# Fitting a nanobody to the helical face of PatD

The chosen site on PatD, a bacterial heterocyst frequency control protein, posed a mixed chemical problem. Aromatic and aliphatic side chains lay beside acidic and basic ones, so a binder had to cover greasy surface without stranding charges away from water. All structures and binding effects described here came from computational prediction, not from laboratory measurement.

Target sequence: MLPTLHQNAYQKLLTLLRGLREQLDSPNSRVTVIQEKFQQIQQVFQEEVMLLESDELEGTFASHFQSMQTEMHRALRLLGTDILFLRSSKQAATSEQRLAAIRDRVDNSIGFCQAILTFESE

Starting nanobody: QVQLQESGGGLVQAGGSLRLSCAASGNLSNIKSMGWYRQAPGKERELVAGIVLDFLKTYADSVKGRFTISRDNAKNTVYLQMNSLKPEDTAVYYCAVLTSYNLYRPGGYAYWGQGTQVTVSS

Predicted complex (target, then binder):
Amino acid sequence: MLPTLHQNAYQKLLTLLRGLREQLDSPNSRVTVIQEKFQQIQQVFQEEVMLLESDELEGTFASHFQSMQTEMHRALRLLGTDILFLRSSKQAATSEQRLAAIRDRVDNSIGFCQAILTFESE
Amino acid sequence: QVQLQESGGGLVQAGGSLRLSCAASGNLSNIKSMGWYRQAPGKERELVAGIVLDFLKTYADSVKGRFTISRDNAKNTVYLQMNSLKPEDTAVYYCAVLTSYNLYRPGGYAYWGQGTQVTVSS
């Protein structure tokens, strides 16, 4: 189990990712609402998650935690790129393809946060 | 293509132990997570234990403290050590490897083994 500060930050990120996932299922979802929810995710990641320290974690897990932070950062950068491309899409068919890809990336990010929050120490 | 070969199932008395093995071969370059799932008669397939990023281990609540997932990277093999077995653990156990991090929504991201029967008698 992560320390309380680390758990709280990742739980907040997970809650926001789930909120974005719900928005992506809305039949009248607007790109501006999707972008606003993603900005909230970026803000929590930059202000709370990226600032988490690994020095209070035991040795080998500290390097694992750094790998977790790096991969979460990568996942959010890729998600942001897909959302940016959604903004530039003008055709309904292209928009649906991009929305499907965004849903997949958000589901993947949710799964990653869940693994971080539920992992078992050996 | 990825191929999975499961072994280690069988009949065991309550309180006993079994160790399941899952050997993976083929193109594993895109695999992000792996896990063991089970399906008892009349029930849906459920995640039992999983590994994300080779070190984030998660367990179903019903098996915590009794089952241990592990991996031998040199042999591309995933293990499930099952201790203190109960009749409720009776199921077909499936190995899966995923190209995503979301073990709870494997979908089209998963390659599956054929399953191995585990039967726990009282």

Numbering runs sequentially along each chain, without an antibody scheme, and mutations always refer to the binder.

Initially, the binder's CDR2 loop covered the target's Met68, Phe112, Ala115, Ile116 and Phe119, while its CDR3 reached toward the target's Glu71, Asp104, Asp107 and Asn108.

## Round 1: K57L, T58S, Y101V

Following K57L, T58S and Y101V, the nanobody was predicted to bind more weakly than the starting design. The original residues had hydrogen-bonded to the target's Glu120 (backbone to backbone), Thr118 and Glu71, respectively. The variant could not be placed reliably, leaving the cause unclear.

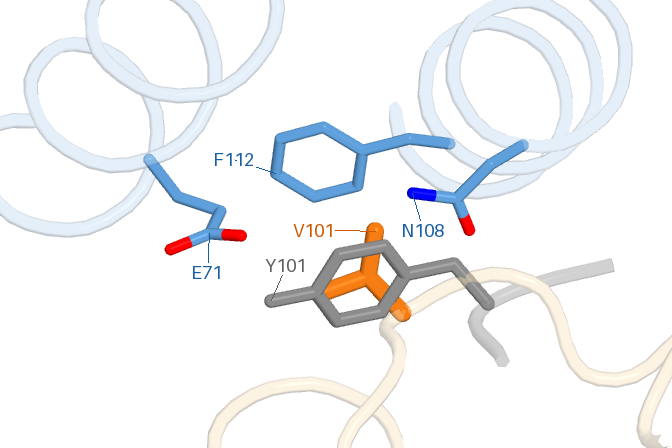
Y101V beside target Glu71, Asn108 and Phe112, with the old side chain gray, the new one orange and target residues blue. Throughout, dashed lines are the polar contacts of just the one model drawn; the description keeps to bonds found in a majority of the models.

## Round 2: V52E, K57S, Y101K

Following V52E, K57S and Y101K, predicted binding was greatly reduced. Binder Val52 and Tyr101 had both rested on the target's Phe112. Putting charges beside that ring may have been costly, although no trustworthy pose emerged to show it.

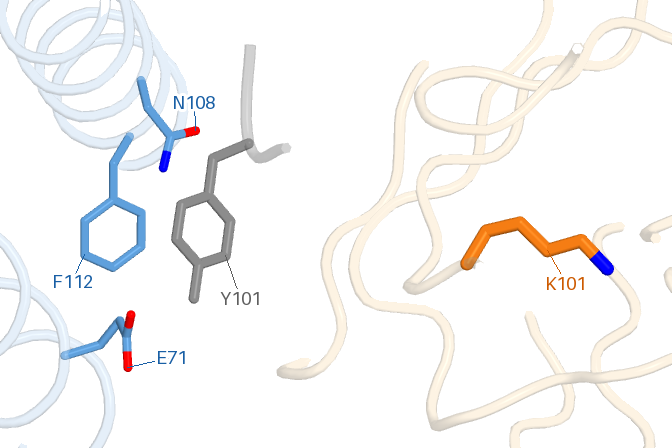
Y101K near target Glu71, Asn108 and Phe112, with the variant overlaid on the earlier pose.

## Round 3: F55I

F55I came out as affinity-reducing in the prediction. Binder Phe55 had lain against the target's His64, Ser67 and Met68. The new arrangement was uncertain, but a smaller, branched side chain probably covered that stretch less well than a flat ring.

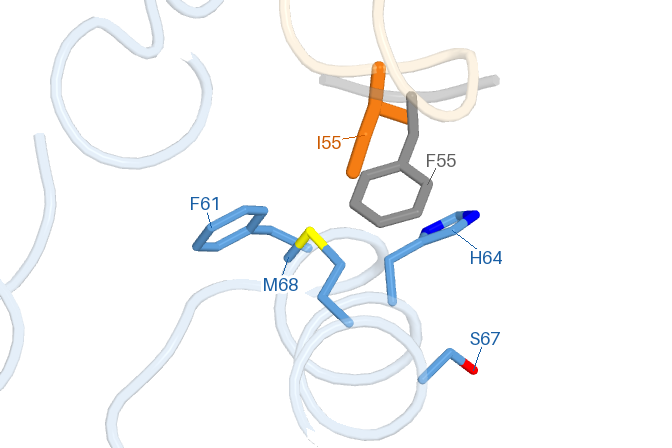
F55I with target Phe61, His64, Ser67 and Met68.

## Round 4: V52A

With V52A, the modelled binder was tighter than the running best and replaced it. Valine had touched the target's Phe112 and Ala115, whereas alanine made no lasting contact. Binder Phe55 gained target Phe119 and binder Tyr101 gained target Gly111, while binder residues 57 to 59 lost contacts with target Thr118 and Glu120. The smaller residue may have let its neighbours settle differently.

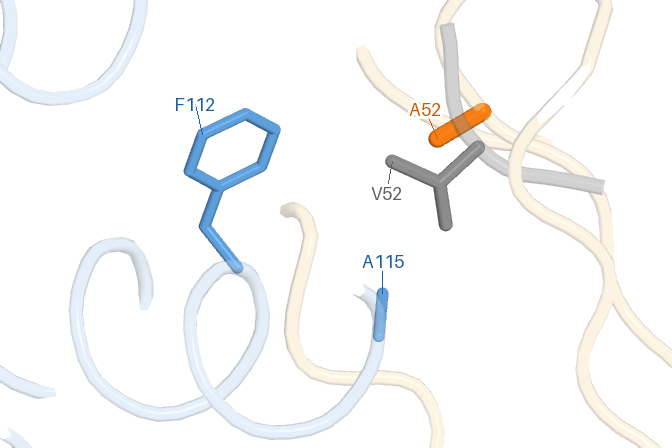
V52A beside target Phe112 and Ala115.

## Round 5: Y101F

The Y101F variant's engagement with the target likely faded, according to the model. Phenylalanine kept most of the packing and the backbone hydrogen bond to target Asn108, but lost the hydrogen bond to target Glu71 and contact with Gly111. The hydroxyl therefore seemed useful in this background.

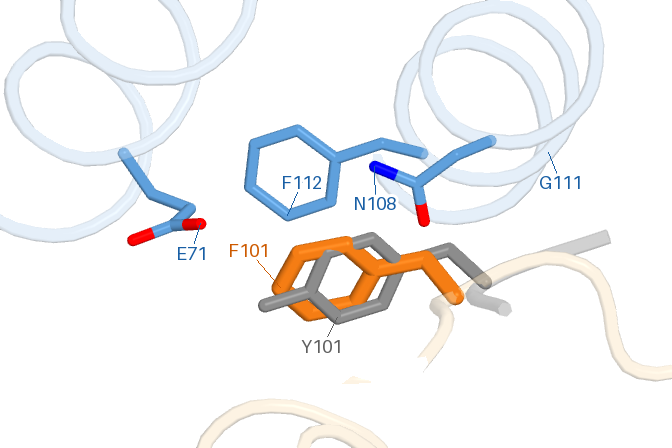
Y101F among target Glu71, Asn108, Gly111 and Phe112.

## Round 6: K32L, L56F, Y104L

Against the running best, K32L, L56F and Y104L were predicted to be far worse. Binder Lys32 had sat near the target's like-charged Arg74, and binder Tyr104 had grazed target Gln114. Binder Leu56 had nestled among the target's Met68, Phe112, Ala115, Ile116 and Phe119, where a rigid ring may have fitted poorly. No dependable pose was available to check.

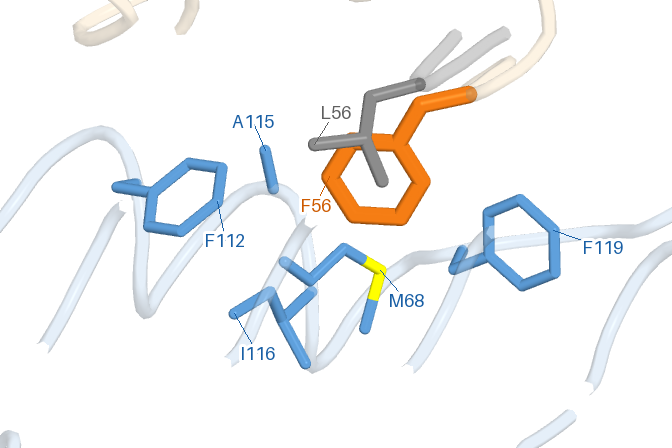
L56F amid target Met68, Phe112, Ala115, Ile116 and Phe119.

## Round 7: I31M, K57T, Y104R

After I31M, K57T and Y104R, the binder was expected to hold on much more weakly. Binder Lys57 had been forming a salt bridge with target Glu122, which threonine could not replace. Neither Met31 nor Arg104 engaged the target steadily, and binder Asn102 lost its hydrogen bond to the backbone of target Asp107. Binder Thr58 regained target Thr118, but the polar losses plausibly outweighed that.

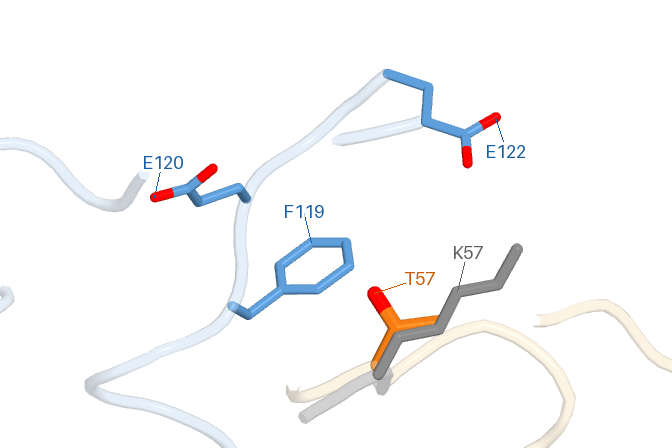
K57T near target Phe119, Glu120 and Glu122.

## Round 8: Y101M, Y104L, Y109P

Following Y101M, Y104L and Y109P, computed binding dropped sharply, and the pose became unreliable. Binder Tyr101 had hydrogen-bonded to target Glu71, and binder Tyr109 to target Asp104 and Asp107. Neither replacement offered a hydroxyl, and proline may also have distorted CDR3.

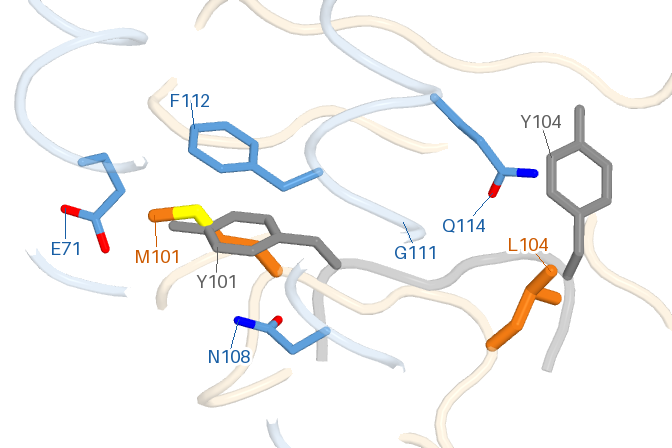
Y101M and Y104L with target Glu71, Asn108, Gly111, Phe112 and Gln114.

## Round 9: Y101L

Y101L alone was predicted to be strongly affinity-reducing. It removed both the hydroxyl serving target Glu71 and the ring lying on target Phe112. The variant's position was unresolved, but this version of the binder apparently relied on tyrosine there.

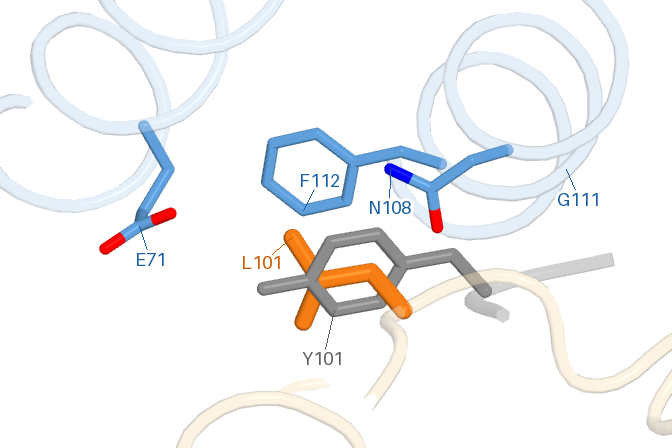
Y101L beside target Glu71, Asn108, Gly111 and Phe112.

## Round 10: L53T, L56Y, Y104I

L53T, L56Y and Y104I gave a much looser predicted binder than the running best, with a shifted pose. Binder residue 53 moved from target Phe112 to His64. Binder Tyr56 met the target's Phe61, Phe119 and Ser121, giving up Met68, Phe112, Ala115 and Ile116. New packing by binder Ile104 on target Gly111, Gln114 and Ala115 seemingly could not offset this retreat from the hydrophobic patch.

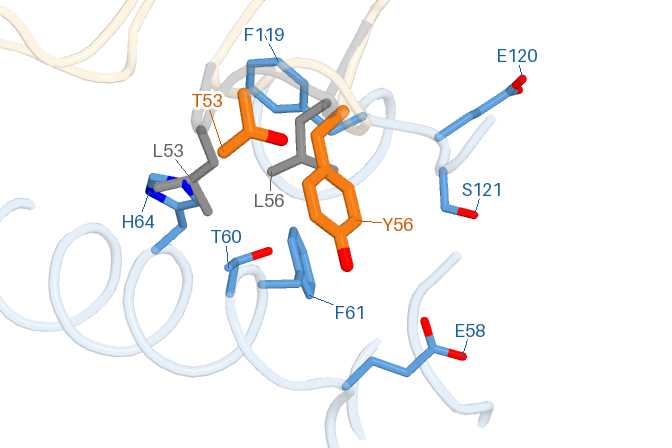
L56Y and L53T near target Phe61, His64, Phe119 and Ser121, with the old binder overlaid on the new pose.

## Round 11: A52V, T58L, R105K

With A52V, T58L and R105K, modelled engagement likely intensified, making this the running best. The restored Val52 touched target Ala115. Binder Leu58 packed against target Ala115 and Phe119, nonpolar partners that threonine had hardly used. Binder Lys105 formed a salt bridge with target Asp107, though still near target Arg21, and binder Lys32 paired with target Glu71. No single mutation could claim the gain.

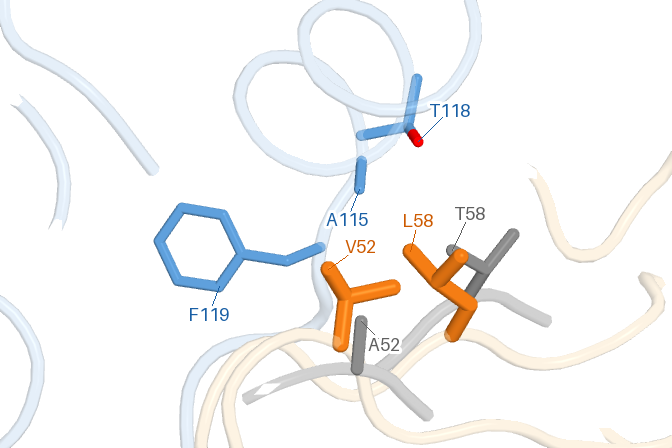
T58L and A52V with target Ala115, Thr118 and Phe119.

## Round 12: S100H, Y101W, Y109R

Compared with the running best, S100H, Y101W and Y109R fared far worse in the prediction. Binder His100 only brushed the target, Trp101 reached target Ala75, and Arg109 formed a salt bridge with target Asp104. However, target Glu71 lost both its hydrogen bond from binder residue 101 and its salt bridge with binder Lys32. Leaving that carboxylate beside a bulky ring without those partners may have been expensive.

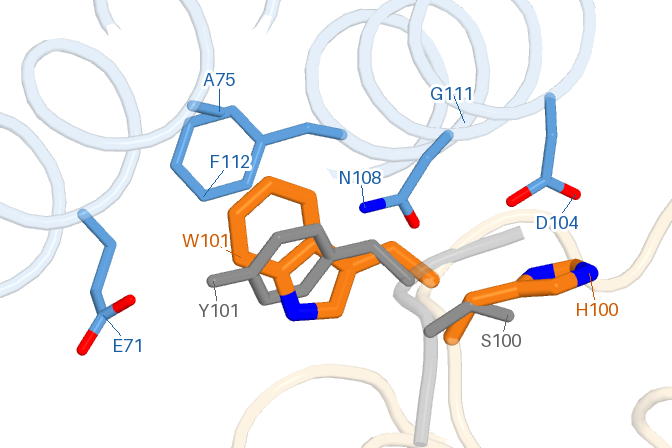
Y101W and S100H with target Glu71, Ala75, Asp104, Asn108 and Phe112.

## Round 13: L53G

Following L53G, the nanobody was predicted to bind far more weakly, with no credible placement. Binder Leu53 had spanned the target's Met68, Glu71 and Phe112. Glycine presumably left a gap and made the loop floppier.

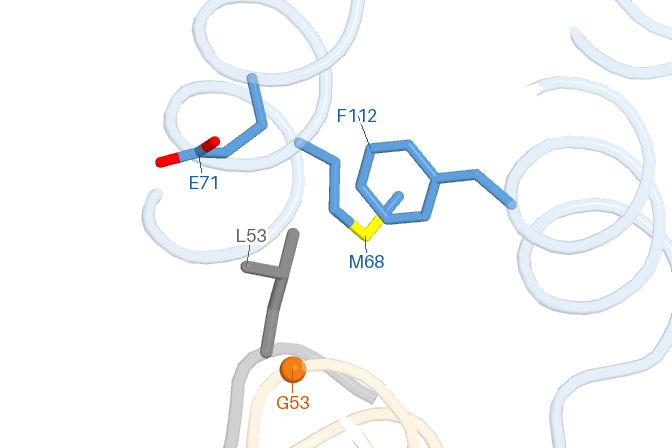
L53G beside target Met68, Glu71 and Phe112.

## Round 14: L56F, L58I, Y59K

After L56F, L58I and Y59K, expected binding fell steeply. Both binder leucines had lain on target Ala115 and Phe119, and binder Tyr59 on target Glu120. The pose was too uncertain to interpret, though an aromatic residue at binder position 56 again accompanied a large loss.

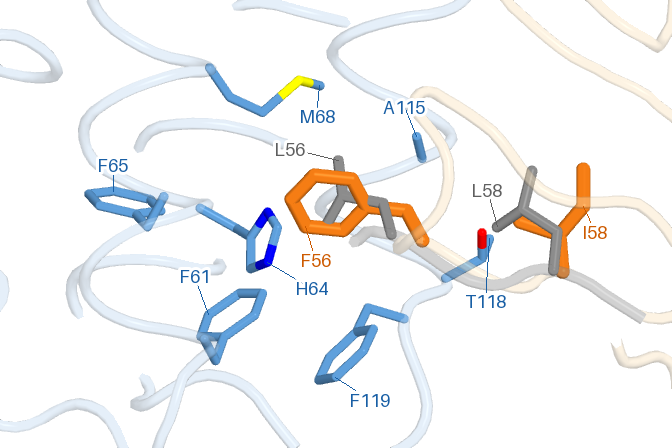
L56F and L58I near target Phe61, Met68, Ala115 and Phe119.

## Round 15: F55W, L56M, Y101L

F55W, L56M and Y101L were together predicted to be affinity-enhancing, and were carried forward. Binder Trp55 kept the target's Phe61, His64 and Met68 and added Phe119. Flexible Met56 left target Phe61 but reached Met68 and Phe112, retaining Ala115, Ile116 and Phe119.

Binder Leu101 lost the hydrogen bond to target Glu71 but preserved the packing and the backbone bond to target Asn108. Y101L had been very damaging alone in round 9, so better CDR2 packing, or the Lys32 salt bridge gained since, may have made it tolerable.

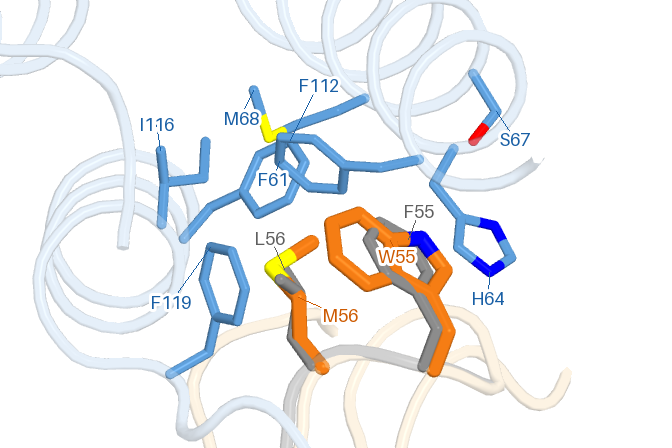
L56M and F55W against target Phe61, His64, Met68, Phe112, Ile116 and Phe119.

## Round 16: N30S, W55F, L58T

N30S, W55F and L58T produced a looser modelled binder than the running best. Binder residue 30 made no lasting contact either way. Binder Phe55 no longer reached target Phe61, and Thr58 gave up target Ala115 and Phe119, suggesting that reduced hydrophobic coverage was responsible.

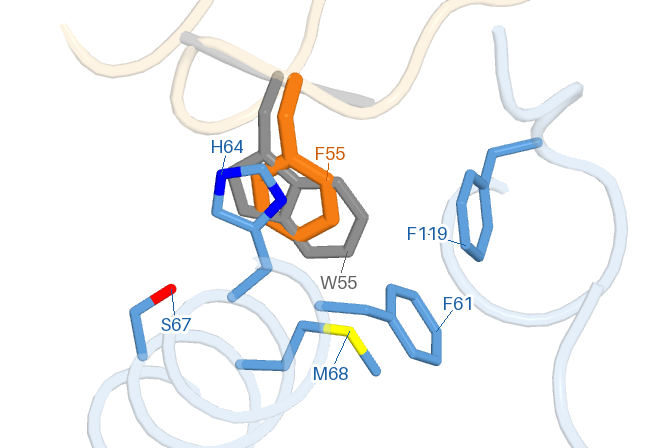
W55F with target Phe61, His64, Ser67, Met68 and Phe119.

## The resulting design

The round 15 design was best overall, with a confidently modelled interface and much better predicted binding than the start. It carried F55W, L56M, T58L, Y101L and R105K, with position 52 back at valine.

Final sequence: QVQLQESGGGLVQAGGSLRLSCAASGNLSNIKSMGWYRQAPGKERELVAGIVLDWMKLYADSVKGRFTISRDNAKNTVYLQMNSLKPEDTAVYYCAVLTSLNLYKPGGYAYWGQGTQVTVSS

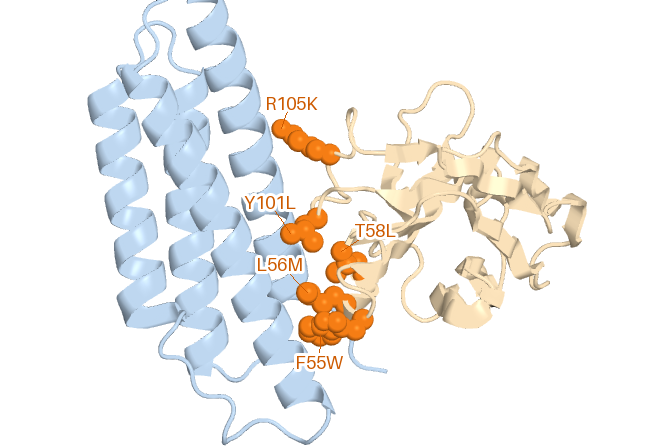
The final complex, with the target pale blue, the binder pale orange and side chains differing from the start as orange spheres.

## What PatD asked of a binder

The predictions favored a hydrophobic CDR2 over the target's Phe61, Met68, Phe112, Ala115, Ile116 and Phe119. That meant a small nonpolar residue at binder position 52, leucine at 53, a large aromatic at 55, leucine or methionine at 56, and leucine at 58. Several of these preferences rested on combined mutations.

Around that patch, the favored design supplied polar partners: binder Lys32 for target Glu71, the Lys57 backbone and Lys64 for target Glu120, Asn102 and Lys105 for target Asp107, and Tyr109 for target Asp104. Binder position 101 packed on target Asn108 and Phe112. Tyrosine was the safer choice there, with leucine succeeding only alongside other changes.

The predictions argued against glycine at 53 and isoleucine at 55. Less directly, they also disfavored aromatic rings at 56, charges beside target Phe112, and leaving target Glu71 without a polar partner.